# Redesigning a minibinder for a Mucoraceae glutathione transferase

The starting design is a 66-residue minibinder that lays its first helix against a glutathione transferase from Mucoraceae.

Target sequence: MFPKVTLHYFLVPGKRTTIARGENVKLLLVDAGIEHEYVRHRLDKENWPITKKALEDSGYYAATLPYVEIEGKKYGQTVPIMRYICKKLGKYMAKNDEDEQYLDALSDISYDWHKKINLTYFASAEVRKAHETTEMVKYLSLFEKVYSDREGPYILGEEITYTDFLIYHLIDDEEQTKKLDAYPSLKKFVETFEERSNIKAYLPTLGQNKHL

Starting binder sequence: SSEEEAEDYAIITLFSFMEDNGIDSIKDVIAKLEYDEDNIDPDYDIYTLYVYDLDGKLLLEVPIEV

The two are predicted to dock like this:
Amino acid sequence: MFPKVTLHYFLVPGKRTTIARGENVKLLLVDAGIEHEYVRHRLDKENWPITKKALEDSGYYAATLPYVEIEGKKYGQTVPIMRYICKKLGKYMAKNDEDEQYLDALSDISYDWHKKINLTYFASAEVRKAHETTEMVKYLSLFEKVYSDREGPYILGEEITYTDFLIYHLIDDEEQTKKLDAYPSLKKFVETFEERSNIKAYLPTLGQNKHL
Amino acid sequence: SSEEEAEDYAIITLFSFMEDNGIDSIKDVIAKLEYDEDNIDPDYDIYTLYVYDLDGKLLLEVPIEV
């Protein structure tokens, strides 16, 4: 049985999607059935900045959100956290070095896509609109090809890996989960992912945490 | 990096503001995140989040200290 995880992340109000990097960790914990507590930090100076300073003063090298606590130890950075948990579970990982490198490379590419999405929040309406026909199409087309490469709904085939959580999150952030008719392999992936029993139960709750 | 952290803070601040003010879509606002190049405090980088309506009226102006 995997030990209890304390997930630390920002309080993300009102969002009905999986926006923000800490939600990738939450999706993994949910799908895996790992007992966890989700500690939500407010952004104001009397909450997270104080905690951040205390962590830095204690010598913690990754005093950013998200981080997790597992058996009294702190682990930072979204994808490294996810890989650590998956390795300890013996699940959600590639089964050979070539596929593991492939997942690592796709994880890095997914971060580039994440950065493009974030830029749209601070862009003109014209640049946001252009994103939908340029960067978004680029990444959806890239991952359509990735997902078409093997039999089964996931990147490596029939079994989900940590990278699949990253790609689902980004499709959801682009608000494209219901608009994938042009991307049949991604459509199959998203539909299958959302029907995973623990995921299906979780997704409707995303907007309900706005006052925690 | 401090820029990436400031972006995360700003995005979450933006969505919190939208919710508190009944703004249903990001398409109904224009947000800008600007770095304060004149900041001399060695402990912080300072950014400012600006949020406007589509007519250019300023709705929110808040510092983001990272």

Early in the helix, binder E4 hydrogen-bonds to target Y111, while binder E5 and D8 form salt bridges with target K52 and R21, respectively. Further along, binder Y9 and I12 rest against target F10 and L43, and binder A10, I11 and F15 cover the patch around target Y121 and F122.

All structures and binding effects here are model predictions, so experiments might tell a different story. Each mutant is built from, and compared with, the best design so far, called the template. Substitutions always refer to the binder.

## 1. Mutant E7->Y

Binder E7, on the helix, only grazes target L119 and F122. Does E7->Y lose affinity for the target?

Prediction: No, affinity is preserved. Tyrosine packs against both residues, but the backbone of binder I26 loses its hydrogen bond to target R128, perhaps cancelling the benefit. The template stays.

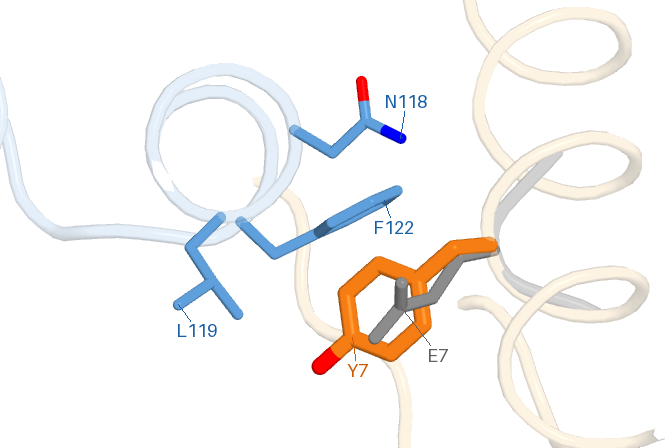
E7->Y beside target N118, L119 and F122, with the old side chain gray, the new one orange and target residues blue. Dashes in these pictures mark polar contacts in a single prediction; the description keeps to bonds found in a majority of the models.

## 2. Mutant S16->M

Binder S16, later in the helix, brushes target P13. Does S16->M give better affinity than the template has?

Prediction: No, about equal affinity. Methionine settles against the proline, but that extra packing apparently adds little, and it is not kept.

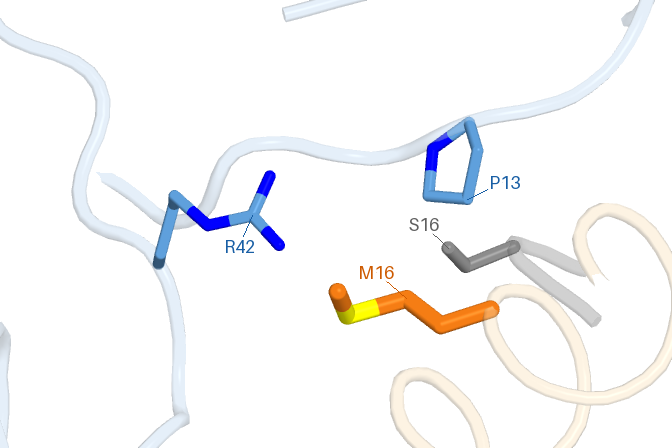
S16->M with target P13 and R42.

## 3. Mutant S16->Q, I26->L, Y44->V

Binder S16 lightly touches target P13. In the binder's loops, the I26 backbone hydrogen-bonds to target R128, and Y44 has no lasting target contact. What affinity change is expected from S16->Q, I26->L and Y44->V together?

Prediction: An increase, making this the new template. Binder Q16 hydrogen-bonds to the backbone of target L11 and L43 and lies against P13 and R42. Binder L26 meets target Y121 and L212, while binder V44 makes no steady contact. Either set of new contacts could help, but this mutant cannot separate the substitutions.

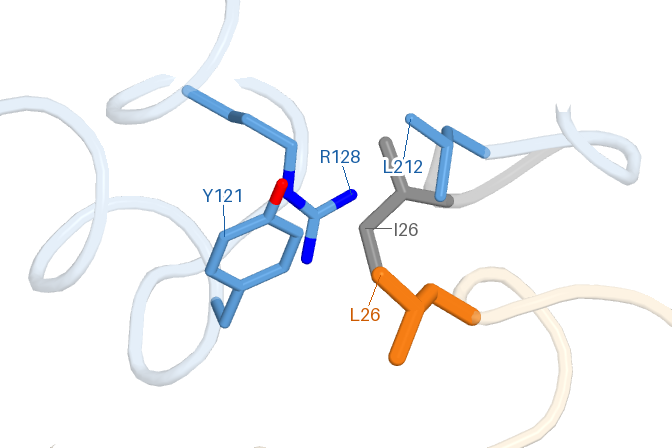
I26->L with target Y121, R128 and L212.

## 4. Mutant E7->D

Binder E7 now lies against target K115 in a salt bridge. What's the verdict on E7->D?

Prediction: Neutral, with binding unchanged. The shorter aspartate loses the bridge and merely skims target N118 and F122. Binder E5 regains its original bridge to target K52, possibly compensating. The template keeps E7.

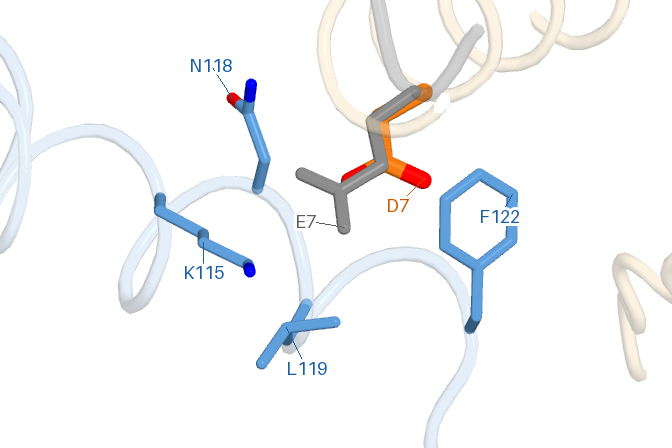
E7->D with target K115, N118, L119 and F122.

## 5. Mutant Q16->G

Binder Q16 hydrogen-bonds to the target backbone at L11 and L43. Does removing its side chain with Q16->G cost affinity?

Prediction: No, affinity holds. Those bonds vanish, while the backbone of binder I23 and L26 gains hydrogen bonds to target H211. Glutamine therefore seems dispensable, although it stays in the template.

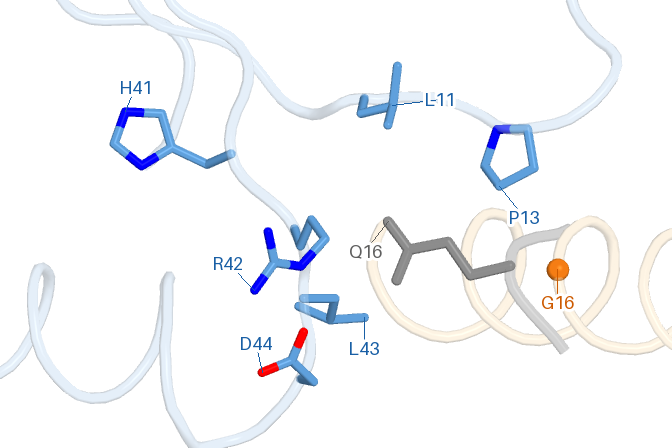
Q16->G with target L11, P13, R42 and L43.

## 6. Mutant E3->Q

Near the start of the helix, binder E3 forms a salt bridge with target K115. Does E3->Q improve on the template's affinity?

Prediction: No, it is about the same. The uncharged glutamine finds no steady partner, and target K115 trades binder E3 and E7 for E4. Neighbouring acids seem able to cover for one another here. E3 is retained.

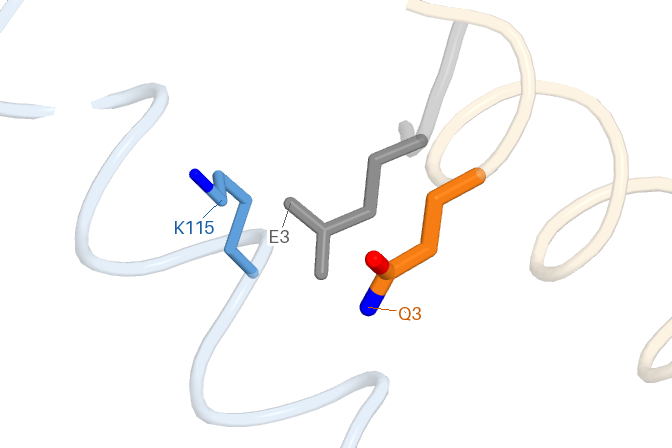
E3->Q with target K115.

## 7. Mutant Y9->V

On the helix, binder Y9 leans on target F10 and L43. How is affinity expected to change with Y9->V?

Prediction: Hardly at all. Valine keeps the contact with target L43, and binder L49 picks up target F122. A smaller hydrophobic side chain appears sufficient in this pose, but the template is unchanged.

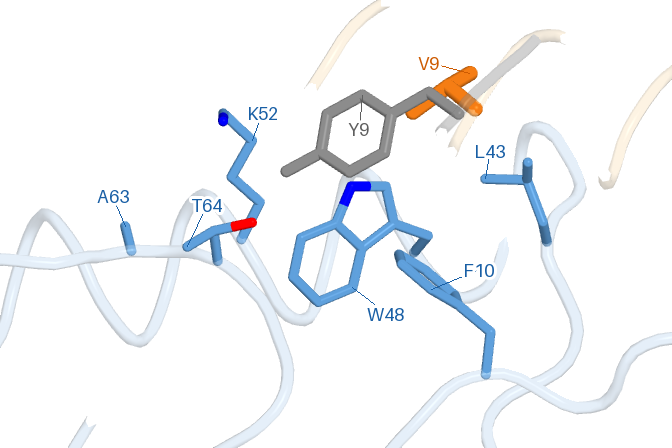
Y9->V with target F10, L43 and W48.

## 8. Mutant K27->D

Binder K27, in a loop, rests against target L212. What's the verdict on reversing its charge with K27->D?

Prediction: Favourable, as binding improves. Binder D27 packs against target A125 and forms a salt bridge with R128, an arginine that plausibly suits an acid better than a lysine. The binder also repositions, and its E5, E7 and D8 gain hydrogen bonds, so the benefit may extend beyond the loop. This becomes the template.

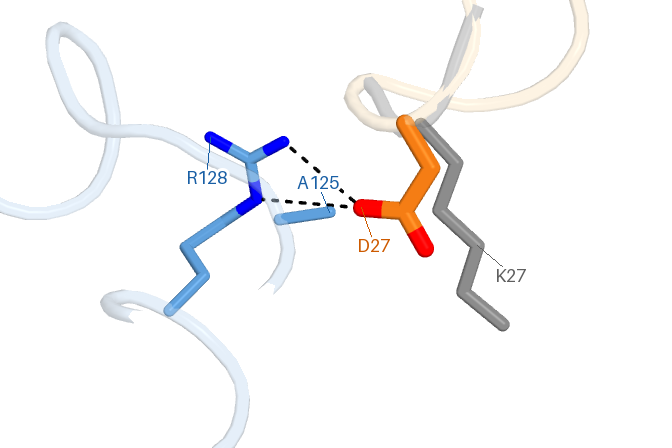
K27->D with target A125 and R128, the old binder overlaid on the new pose.

## 9. Mutant D8->N

Binder D8, on the helix, forms a salt bridge with target R21, hydrogen-bonds to target Y9 and touches target F10. Does D8->N lose affinity?

Prediction: Yes, a great deal. Asparagine exchanges those contacts for a hydrogen bond to target N118, and the binder moves. Since the two side chains are similar in size, the missing negative charge is the likely cause. D8 stays.

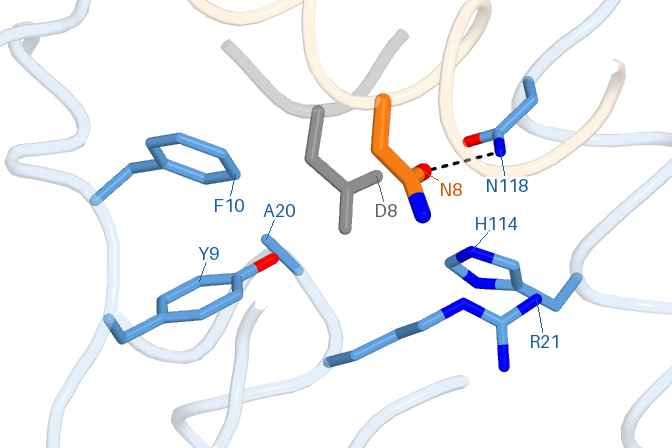
D8->N with target Y9, F10, R21 and N118.

## 10. Mutant F15->I

From the helix, binder F15 contacts target Y121 and L212. Does F15->I give better affinity than the template has?

Prediction: Yes, better affinity. Isoleucine keeps target Y121 and reaches target I19, while binder L14 also comes against Y121. The smaller, branched side chain may let the helix fit this hydrophobic patch more snugly. I15 joins the template.

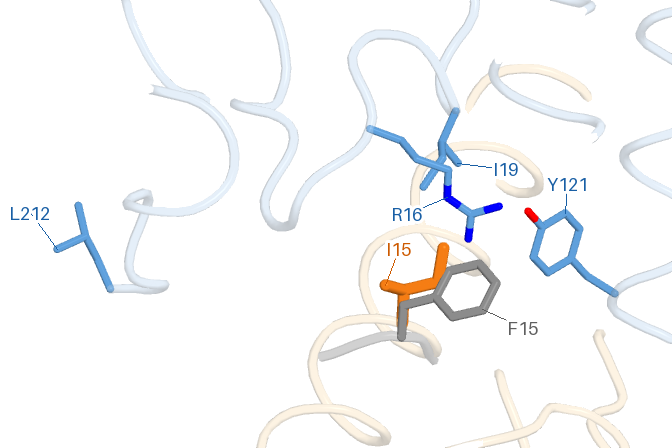
F15->I with target R16, I19, Y121 and L212.

## 11. Mutant E5->R

Early in the helix, binder E5 sits against target T64 and hydrogen-bonds to the backbone of target L65. What is the expected affinity change for E5->R?

Prediction: A large decrease. Arginine still touches T64, but the hydrogen bond disappears, the pose changes, and binder D8 loses its bond to the target R21 backbone. Arginine's side chain cannot accept a hydrogen bond as glutamate's does, which may unseat this end of the helix. It is discarded.

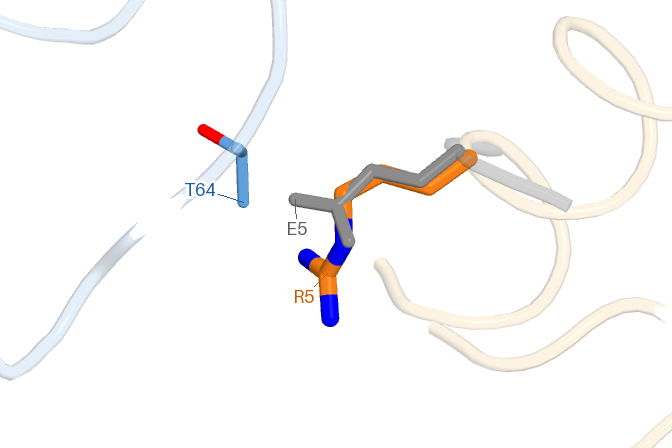
E5->R with target T64, the old binder overlaid on the new pose.

## 12. Mutant Y9->R

Binder Y9 now packs against target F10, R42 and L43 and hydrogen-bonds to the L43 backbone. What's the verdict on Y9->R?

Prediction: Unfavourable, with weaker binding. Arginine keeps only target F10, and the binder shifts. Because valine is tolerated on an earlier template, the trouble may be a positive charge in a largely hydrophobic site more than the missing ring. Tyrosine remains.

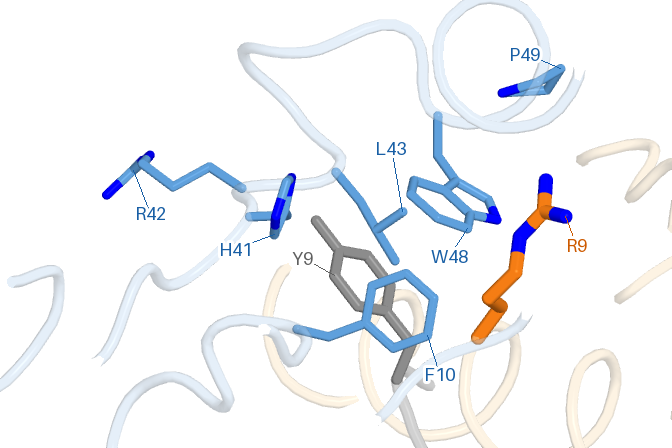
Y9->R with target F10, R42, L43 and W48.

## 13. Mutant I11->V

Midway along the helix, binder I11 nestles among target I19, N118, Y121 and F122. Does I11->V lose affinity?

Prediction: Yes, affinity is lost. Valine, one carbon smaller, keeps the other contacts but no longer reaches target I19. Filling this space seems to matter, and the template keeps isoleucine.

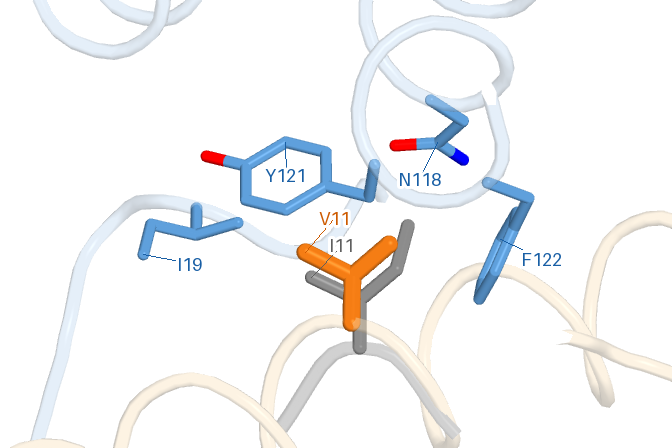
I11->V with target I19, N118, Y121 and F122.

## 14. Mutant A10->G

Binder A10 sets its methyl group against target F122. Does A10->G bind better than the template?

Prediction: No, affinity is poorer. Glycine scarcely meets the ring, and the binder moves, losing contacts at its E4, E5 and D8. Both reduced packing and glycine's tendency to loosen helices could contribute. Alanine stays.

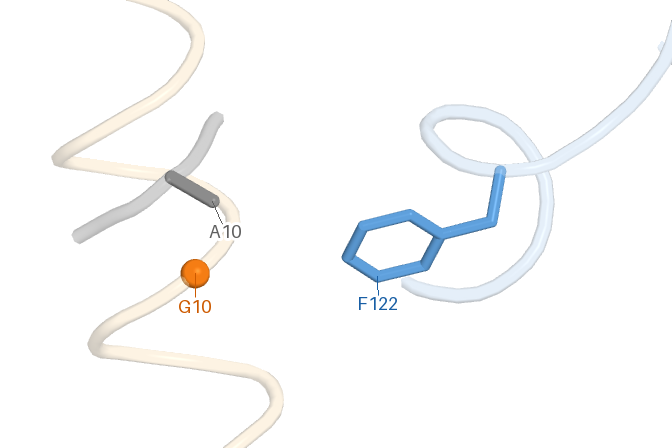
A10->G with target F122.

## 15. Mutant E3->Q

In the present template, binder E3 only brushes target K115. What affinity change is expected from E3->Q in this setting?

Prediction: A decrease, so E3 stays. Glutamine again has no steady contact, and binder I15 parts from target I19. The local contacts do not explain the loss, but the contrast with mutant 6 suggests that a substitution's effect depends on its template.

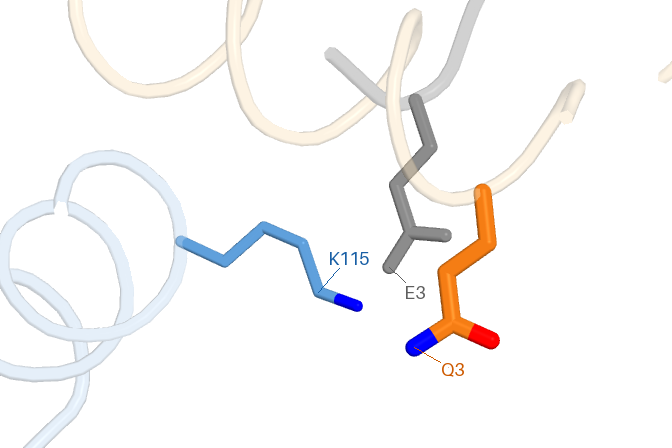
E3->Q beside target K115.

## 16. Mutant E7->I, E19->Y, T48->I

On the helix, binder E7 forms a salt bridge with target K115, and binder E19 grazes target G14. Binder T48, on the second strand, has no lasting target contact. What's the verdict on combining E7->I, E19->Y and T48->I?

Prediction: Unfavourable, as binding weakens. Binder Y19 packs against target P13 and G14, but binder I7 cannot keep the bridge and I48 finds no partner. The pose changes, and binder E5 leaves target T64 and L65. These losses may outweigh the gains, though no single substitution can be blamed. None is kept.

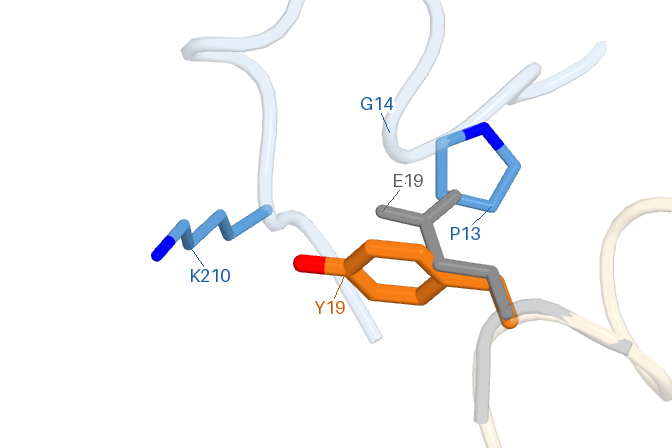
E19->Y with target P13, G14 and K210, the old binder overlaid on the new pose.

## 17. Mutant E65->M

Binder E65, on the third strand, shares a backbone hydrogen bond with target L43 and touches target D44 and K45. Does E65->M lose affinity?

Prediction: No, affinity is preserved. Methionine keeps these contacts and adds packing against target L43, W48 and P49. Binder D43 loses its salt bridge to target K53, perhaps offsetting that. The template stands.

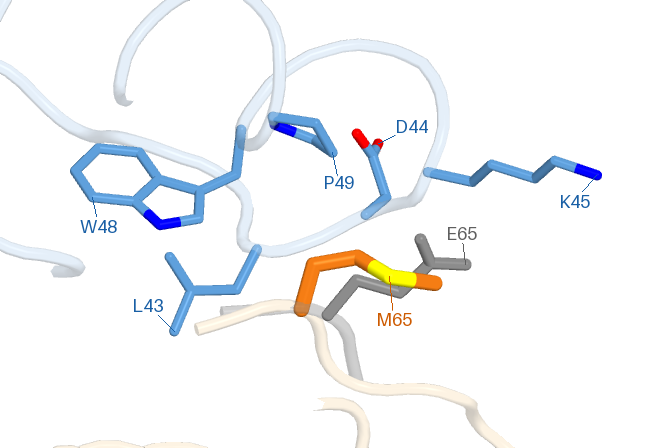
E65->M with target L43, D44, K45, W48 and P49.

## 18. Mutant E5->R, E7->I, A10->G

Binder E5 engages target T64 and L65, binder E7 pairs with target K115, and binder A10 touches target F122. Do E5->R, E7->I and A10->G together improve on the template's affinity?

Prediction: No, affinity is poorer. The binder shifts, and all three new residues make only glancing contact. E5->R and A10->G each weaken predicted binding alone, so both probably contribute. Yet the decline is milder than for E5->R alone, suggesting that effects do not simply add. The mutant is set aside.

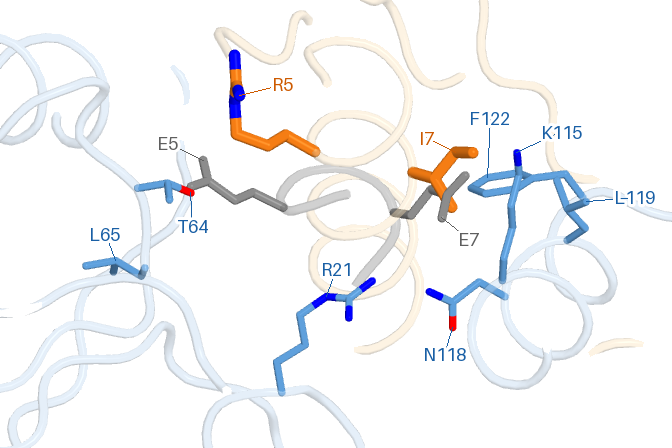
E5->R and E7->I with target T64, L65, K115, N118 and F122.

## The final design and what the target wants

The best design is mutant 10, which carries S16->Q, I26->L, Y44->V, K27->D and F15->I. It is predicted to bind far better than the starting design, with a confidently modelled interface.

Final binder sequence: SSEEEAEDYAIITLIQFMEDNGIDSLDDVIAKLEYDEDNIDPDVDIYTLYVYDLDGKLLLEVPIEV

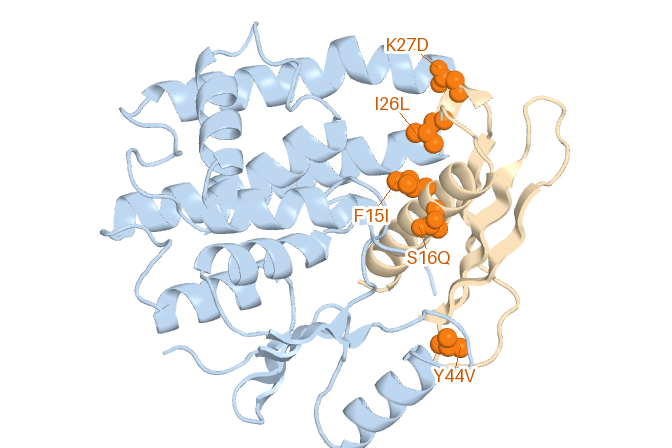
The final complex, with the target pale blue, the binder pale orange and side chains that differ from the start as orange spheres.

The predictions favour a helix that begins with acidic residues and continues with a closely fitted hydrophobic face. Binder D8 should keep its charge beside target R21, and binder E5 its hydrogen bond to the target L65 backbone. Alanine suits binder position 10 against target F122, isoleucines at 11 and 15 reach target I19 and Y121, and position 9 appears to prefer an aromatic or hydrophobic side chain. In the binder's loop, aspartate at 27 is favoured opposite target R128, while leucine at 26 is supported only as part of a combination.

The predictions argue against arginine at binder positions 5 and 9, removing the charge at 8 (or at 3 in the final design), and trimming positions 10 or 11. Extra packing alone at 7, 16 or 65 brings no predicted gain.